# Tuning an antibody against an NTF2 family protein

The target is a nuclear transport factor 2 (NTF2) family protein from Roseobacteraceae.

Target sequence, whose residues carry no prefix: MDKKSIILDFLNAALGDPGDFDLGRYFTEEATFCGPVTGGQIIPMMEWVEFKLVVQGLVGPSSFEVMNAIEQDDWISMRIRISAKCLSTAEMIVAYDCLMARFEGDRIAEYIGHMDYFTFFQDLGLIPPGSLHACLSGQRMVWE

Starting antibody Fv, with heavy (H:) and light (L:) chains each numbered sequentially: VH: EVTLKESGPALVKPTQTLTLTCTFSGFTLKPYFIGVGWIRQPPGKALEWLANIYSDDVKYYNPSLKNRLTISKDTSKNQVVLTMTNMDPVDTATYYCARAVALLFNVWGQGTMVTVSS VL: DIQMTQSPSSLSASVGDRVTITCLASEDLKFQLAWYQQKPGKAPKLLIYAADRLYSGVPSRFSGSGSGTDYTLTISSLQPEDFATYYCQQLLTNSITFGGGTKVEIK

Structure prediction before any mutation:
Amino acid sequence: MDKKSIILDFLNAALGDPGDFDLGRYFTEEATFCGPVTGGQIIPMMEWVEFKLVVQGLVGPSSFEVMNAIEQDDWISMRIRISAKCLSTAEMIVAYDCLMARFEGDRIAEYIGHMDYFTFFQDLGLIPPGSLHACLSGQRMVWE
Amino acid sequence: EVTLKESGPALVKPTQTLTLTCTFSGFTLKPYFIGVGWIRQPPGKALEWLANIYSDDVKYYNPSLKNRLTISKDTSKNQVVLTMTNMDPVDTATYYCARAVALLFNVWGQGTMVTVSS
Amino acid sequence: DIQMTQSPSSLSASVGDRVTITCLASEDLKFQLAWYQQKPGKAPKLLIYAADRLYSGVPSRFSGSGSGTDYTLTISSLQPEDFATYYCQQLLTNSITFGGGTKVEIK
């Protein structure tokens, strides 16, 4: 299985259906995760599984389409289009993730995910519409 | 394996301040969505949420009790501390700490019984 | 502050019975609801999250359903280990609230 296919298989197993999946099938025992939800800090990949619970409370099963893939040595970088139904509105939303993964053999040892959470949360209705435009214009958003 | 354990006094006099410590292991307070919460349960009664604290030091308090509650963490010791002022006999309860994933409590400590009486 | 009302407050049932517990919220929860099981003298355990998703290791006889303000926990065939108190929790707001509990007892 090539690196792209392994990552897609993982994403579909983890976020495409409810239920458990075998993390050890896709990741080394010491695999790590890093991304915006960790504040740039490196955590064990096992702790990322908890993030799955958060996502499953916001959207239905996700589907994934590879937009771009670049491979060099043990690394792959992918841009992925994610589609899911917003549970509160029943509307389909689309978000993009840019990921990097380093493989040891056929398993992932380092996983870096940089999803566009600003757009994701705005499309879910958790960040007010127009917030990106306001920020780009230098407007300050405040809590009410 | 994820574990949490509550520690503190079993008996507190009315008007005194209660300090409870939650010591946890098997996870880190690094992801922004991971925190520790406190929930209490008076004998024979329902669960009542008290406070949550997250890895980025964001804190949420039960609005009806927030004047009496302070939550803090010491990540170097894997500890979360809850302080509750002006204790009253109605505050007699089992106090739990729990691992929070966003607002969901997926792993709970065994609880510690705190009795408030003269 | 979101009010959570559970009904019934208690029920008696036999092994093999189908049991239904209801949680009513004061406003639309948008599926942001969890169910917990608590046995006497023990800490609660998570059963259901996002209204209808089974937590890891929870038997398939447990199921969650509902929408808006009305949510239901169902045990399809009650087992001896299911005699416990059940709580719902809303996860919509940062002011967390639980239901009053439903005690399931042996008839």

Every structure and binding effect described here is a computed prediction, not a measurement.

## Round 1

Might a variant with H:T28Y, H:K30T and H:N106K be expected to bind more poorly than the starting design? Yes, poorer binding is expected.

All three original residues make hydrogen bonds. In CDR-H1, H:T28 bonds to E47, while H:K30 bonds to the I42 backbone and lies against Q41 and I43. In CDR-H3, H:N106 bonds to E50. The swaps change the reach of each polar group, which probably disrupts these pairings, but the variant has no reliable pose to inspect. The starting design remains the parent, the best design so far and the base for new swaps.

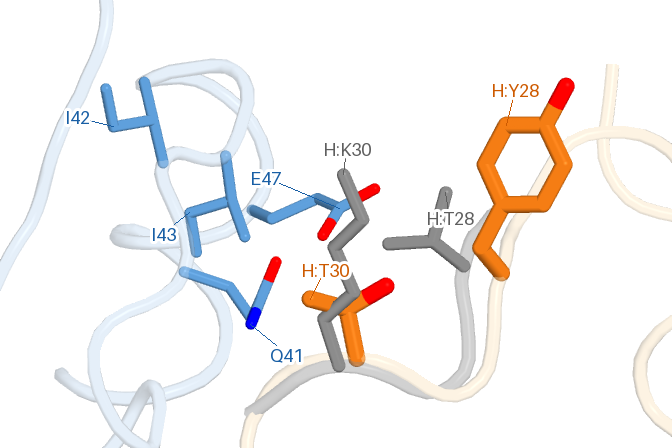
H:K30T and H:T28Y near Q41, I42, I43 and E47, with old side chains gray, new ones orange and target residues blue. The close-ups each come from a single predicted structure, whose polar contacts are dashed; some don't hold up in repeat predictions, and the text doesn't count them.

## Round 2

Up, down or flat: predicted binding after H:F27V, H:Y32H and H:F33D? Down, by a lot.

These swaps replace three CDR-H1 aromatics. H:F27 only grazes E47, but H:Y32 rests on V37 and G39 and pairs its backbone with that of V37. H:F33 sits against V37, E50, F51 and V54. The variant cannot be placed with confidence. One plausible problem is aspartate, which brings a negative charge to a greasy patch beside the acidic E50. The parent stays.

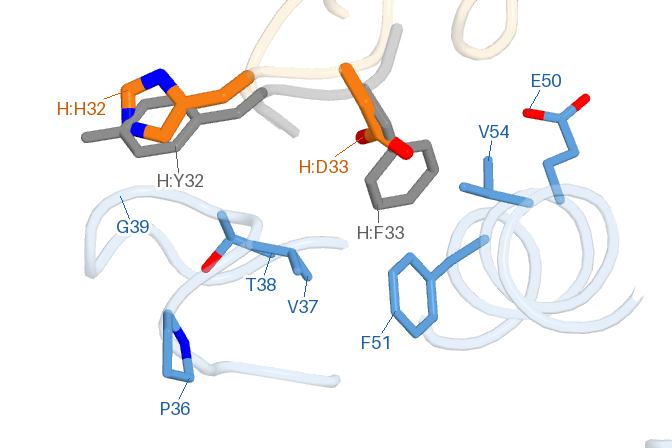
H:Y32H and H:F33D with the target's P36–G39 loop, E50, F51 and V54.

## Round 3

Does the variant with H:I34L and L:D52F bind less or more avidly than the parent? More avidly, the prediction says.

In CDR-L2, L:D52 has no steady partner, whereas phenylalanine there settles against L87, a natural hydrophobic pairing. In CDR-H1, H:I34 skims E50, and leucine skims both E47 and E50. The gain comes despite the loss of hydrogen bonds from H:T28 to E47 and from H:K30 to I42. The new ring is a tempting explanation, though neither swap is tested alone. Both carry forward into the new parent.

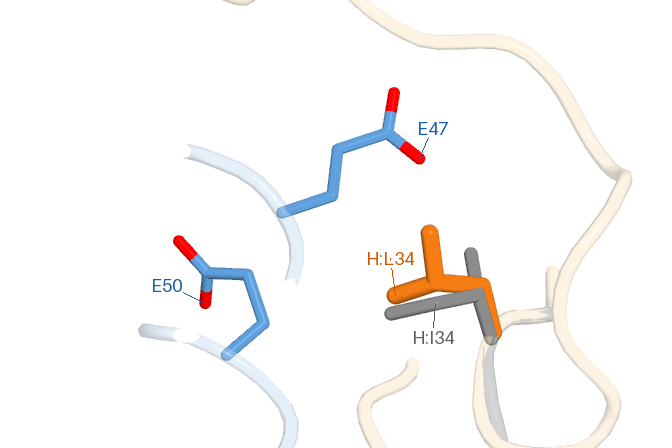
H:I34L beside the target's E47 and E50.

## Round 4

Where does the variant with H:F33S and L:Y55F land relative to the parent? Far below it in predicted binding.

The parent's H:F33 covers V37, E50 and F51, while L:Y55 in CDR-L2 leans on L53. No trustworthy pose emerges after the swaps. The light-chain swap removes only a hydroxyl, whereas serine gives up an entire ring, making H:F33S the likelier cause. Neither is kept.

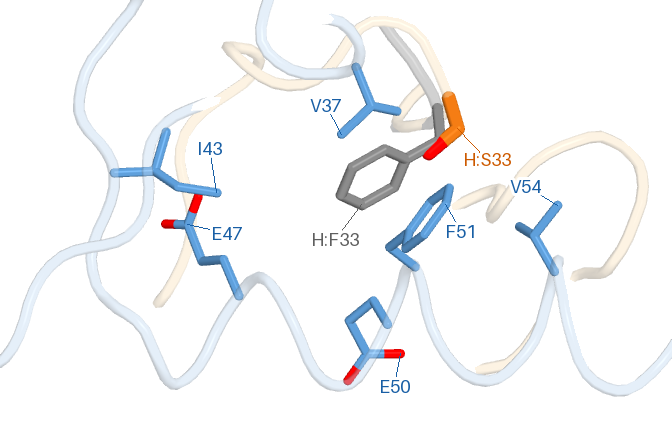
H:F33S among the target's V37, E50, F51 and V54.

## Round 5

What is the verdict on H:F33Q, H:N106Y and L:F31E: a help, a hindrance or neither? A large hindrance to predicted binding.

Polar side chains replace two rings that meet hydrophobic residues: H:F33 at V37 and F51, and L:F31, in CDR-L1, at L87. Meanwhile, a bulky tyrosine replaces the asparagine bonded to E50. The new contacts are too uncertain to read, but poorer hydrophobic packing on both chains would fit. The parent is unchanged.

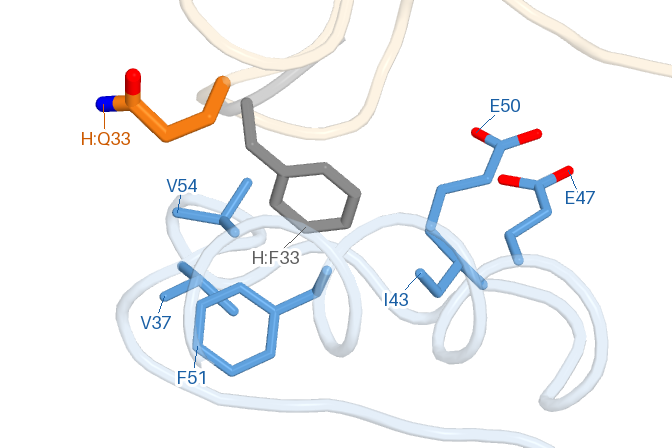
H:F33Q facing the target's V37, E50, F51 and V54.

## Round 6

Is the variant with H:P31A, H:A100V and L:K30E predicted to be the better binder? No, it is predicted to be comparable.

In CDR-H1, alanine loosens the proline's contact with T38 and I43, while H:T28 regains a backbone hydrogen bond to E47 and H:F33 reaches V54. Neither H:A100 nor its replacement steadily touches the target. In CDR-L1, glutamate rests on S88 just as L:K30 does, despite the reversed charge. Small gains and losses may cancel, and the parent stays.

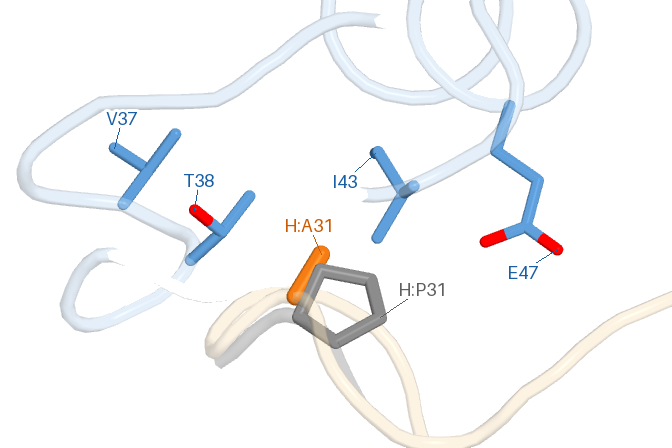
H:P31A near the target's V37, T38, I43 and E47.

## Round 7

Might H:L34K, H:L104T and L:R53S be expected to weaken binding? Yes, much poorer binding is expected.

The two leucines make only light contact, H:L34 with E47 and E50, and H:L104 in CDR-H3 with L53. L:R53 in CDR-L2 does more, lying against Q56 and hydrogen bonding to the backbones of Q56 and V59. Serine is probably too short to do the same, although without a dependable pose the blame cannot be divided. All three swaps are dropped.

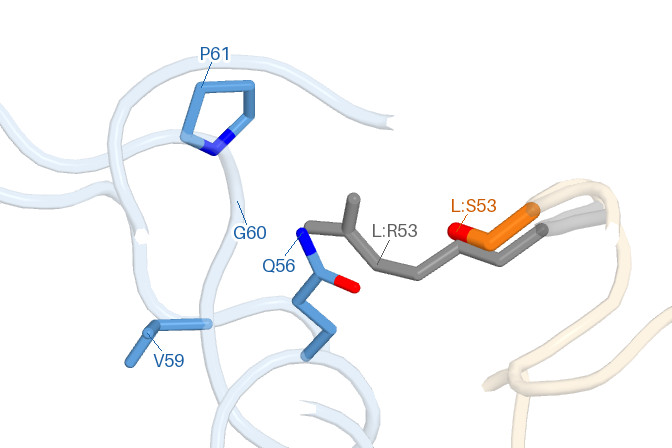
L:R53S with the target's Q56, V59, G60 and P61.

## Round 8

Does predicted binding go up, go down or stay flat after L:K30Y and L:F31H? It goes down.

Tyrosine preserves the contact with S88, but histidine only brushes L87, where phenylalanine sits snugly. A smaller, more polar ring is a poorer match for leucine, which may account for the decline. The parent holds.

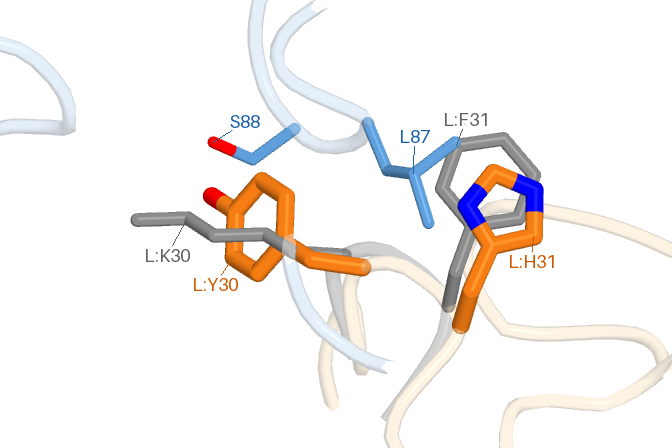
L:F31H and L:K30Y beside the target's L87 and S88.

## Round 9

With H:Y32D, H:F33I and H:V101S, should the antibody bind less or more avidly? Far less avidly, according to the prediction.

In the parent, H:Y32 and H:F33 together cover V37, G39, E50 and F51, and H:V101 in CDR-H3 meets E50 and L53. The variant yields no convincing pose. Losing two rings and turning valine polar plausibly strips away too much nonpolar surface, so it is hard to single out one swap. None carries forward.

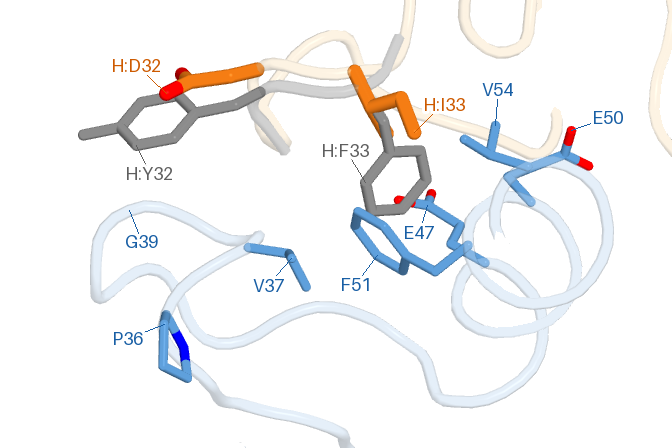
H:F33I and H:Y32D near the target's V37, G39, E50, F51 and V54.

## Round 10

Where do H:T28R, H:P31Q and L:A50Q leave the design relative to the parent? Far below it, as modelled.

Locally, little looks amiss. Arginine grazes E47, as threonine does. H:Q31 keeps the contacts with T38 and I43 and adds a hydrogen bond to the E47 backbone, while L:Q50 in CDR-L2 presses on G57, which alanine only skims. However, L:F31 and L:F52 both lose their packing against L87, and L:R53 loses its bond to V59. The larger side chains may shift the antibody off these more useful contacts. The parent stays.

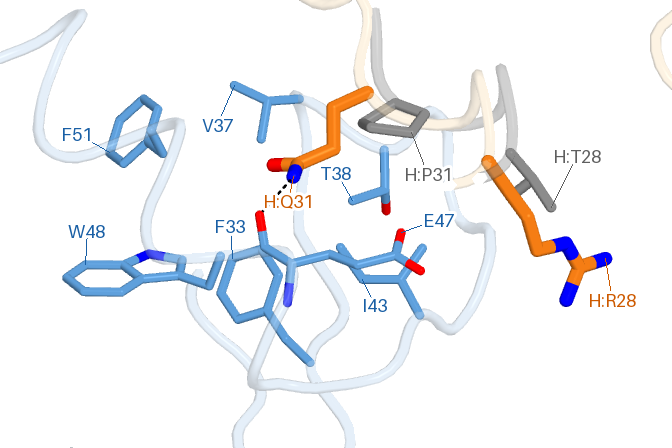
H:P31Q and H:T28R with the target's T38, I43, E47 and W48.

## Round 11

Are H:Y32F and H:R99Y a help, a hindrance or neither? A hindrance, by prediction.

H:F32 retains the tyrosine's backbone bond to V37 and its contacts with V37 and G39. In CDR-H3, H:Y99 still touches E50, but a neutral ring cannot reproduce the arginine's salt bridge. That lost charge pair is the likelier cause, and both swaps are set aside.

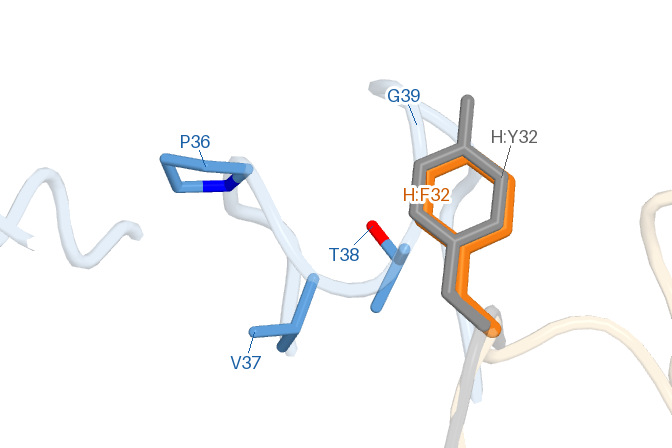
H:Y32F against the target's P36, V37, T38 and G39.

## Round 12

Is the variant with L:K30I and L:F52D predicted to bind better? No, it is predicted to bind worse.

Isoleucine keeps the lysine's contact with S88. Restoring aspartate at L:52 removes that position's contact with L87, and the bond from L:R53 to V59 also disappears. Together with round 3, this supports a role for L:F52, though a second swap is present both times. The parent is retained.

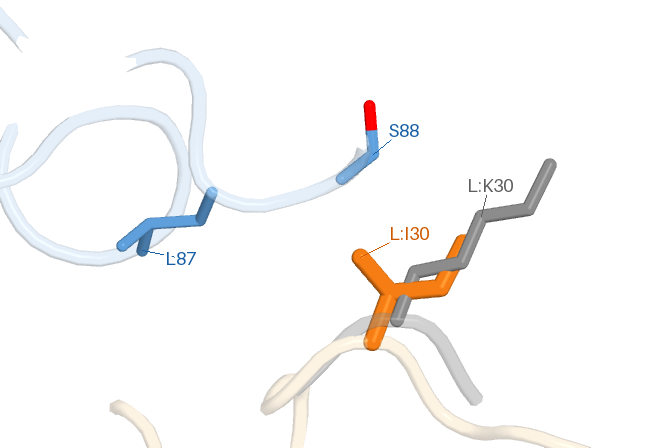
L:K30I next to the target's L87 and S88.

## Round 13

Might the variant with H:L34K and L:Y49L be expected to bind more poorly? Yes, weaker binding is expected.

Where leucine makes only glancing contact, H:K34 forms salt bridges with E47 and E50 and bonds to the E47 backbone. H:T28, H:F33 and H:N106 gain contacts too, although H:P31 loses T38. In the light-chain framework, leucine keeps the contact of L:Y49 with L53 but cannot hydrogen bond to Q56. That loss, or the cost of pulling water off the lysine, may outweigh the additions. The parent stays.

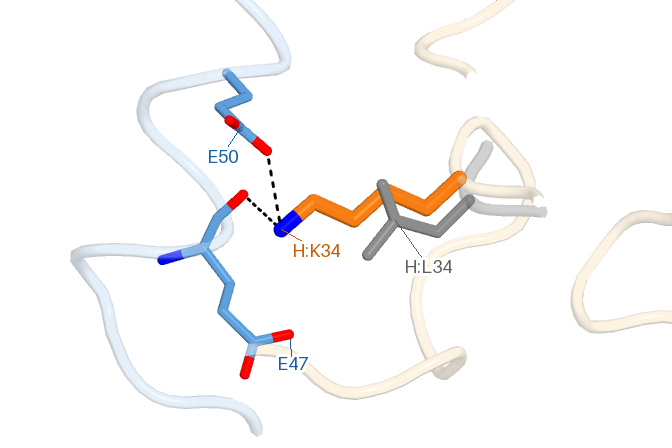
H:L34K with the target's E47 and E50.

## Round 14

Up, down or flat: computed binding after H:F27L and H:P31A? Up.

Leucine grazes E47 just as phenylalanine does, and alanine again loosens the contact with T38 and I43. The gains appear at nearby H:T28, which now rests on P44 and hydrogen bonds to E47 through both backbone and side chain. Smaller neighbours may let CDR-H1 settle better. H:P31A also appears in the neutral round 6, so its effect may depend on the accompanying swaps. Both join the parent.

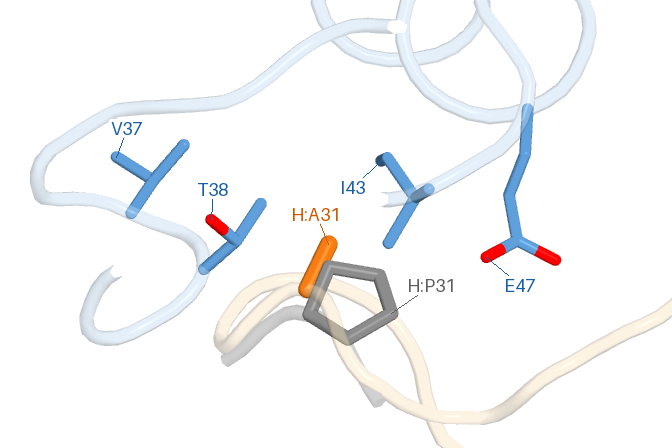
H:P31A alongside the target's V37, T38, I43 and E47.

## Round 15

Does the variant with H:G26T, H:D56E and H:Y60F bind less or more avidly than the parent? More avidly, as modelled.

In CDR-H1, H:26 only brushes E47 as either glycine or threonine. The two CDR-H2 positions have no steady target contact before or after, so the contacts do not explain the gain. All three swaps carry forward.

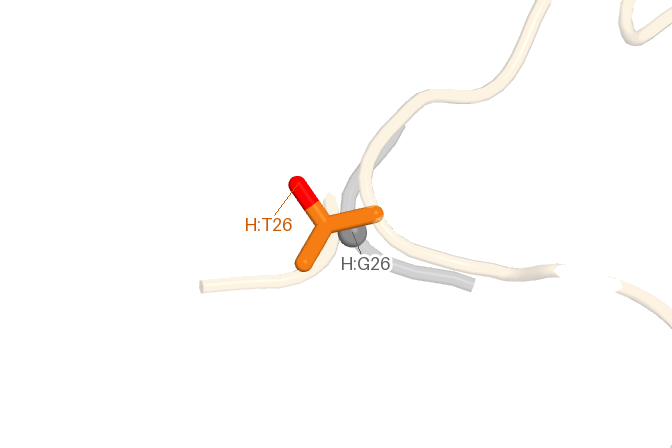
H:G26T, with no target residue close enough to be drawn.

## Round 16

Where does the variant with H:F33I and H:V101Y land against the parent? Far below it in predicted binding.

H:F33 nestles among V37, W48, E50 and F51. Isoleucine keeps F51, reaches V54 and makes a backbone bond to V37, but gives up the rest of that packing. Tyrosine at H:101 keeps E50 and loses L53, while H:T28 loses its hold on E47. Hydrophobicity alone seems insufficient here, and shape probably matters too. The parent stays.

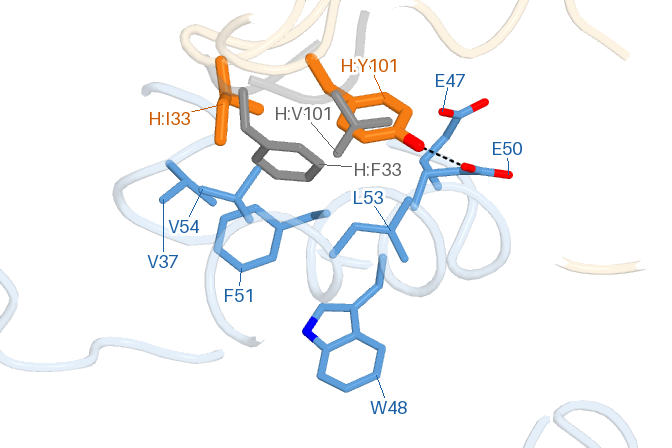
H:F33I and H:V101Y among the target's V37, W48, E50, F51, L53 and V54.

## The final design

The best design comes from round 15 and is predicted to bind far better than the start, with a confidently modelled interface. It carries H:G26T, H:F27L, H:P31A, H:I34L, H:D56E, H:Y60F and L:D52F.

Final sequence: VH: EVTLKESGPALVKPTQTLTLTCTFSTLTLKAYFLGVGWIRQPPGKALEWLANIYSEDVKFYNPSLKNRLTISKDTSKNQVVLTMTNMDPVDTATYYCARAVALLFNVWGQGTMVTVSS VL: DIQMTQSPSSLSASVGDRVTITCLASEDLKFQLAWYQQKPGKAPKLLIYAAFRLYSGVPSRFSGSGSGTDYTLTISSLQPEDFATYYCQQLLTNSITFGGGTKVEIK

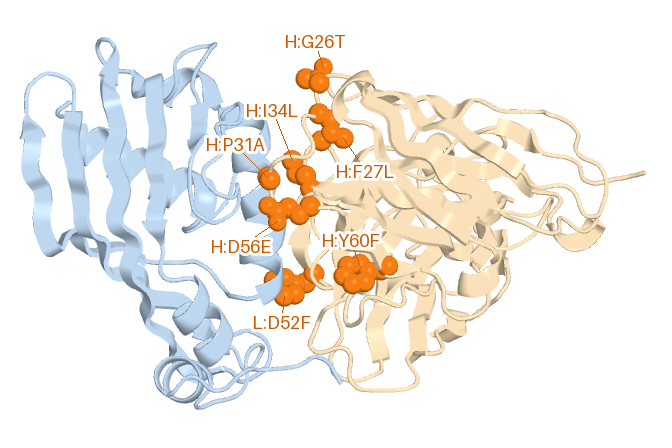
The final complex, with the target pale blue, the antibody pale orange and side chains that differ from the start as orange spheres.

## What this target wants

Because the swaps come in groups, each preference is an inference. The predictions most consistently favor phenylalanine at H:33, between the target's V37 loop and the helix bearing W48, E50 and F51. Every variant replacing it fares far worse. They also favor an aromatic at H:32, compact nonpolar residues at H:101 and H:104 against L53, and phenylalanines at L:31 and L:52 against L87.

The favored polar groups have specific partners: H:T28 with E47, H:R99 and H:N106 with E50, L:Y49 with Q56, and L:R53 with the backbones of Q56 and V59. Smaller residues at H:27 and H:31 appear to help H:T28 make its bonds.

The predictions argue against putting small or polar residues in place of the contacting phenylalanines, crowding H:28, H:31 and L:50 together, or assuming that extra salt bridges mean tighter binding. They favor keeping the central contacts intact and adjusting the lightly engaged positions around them.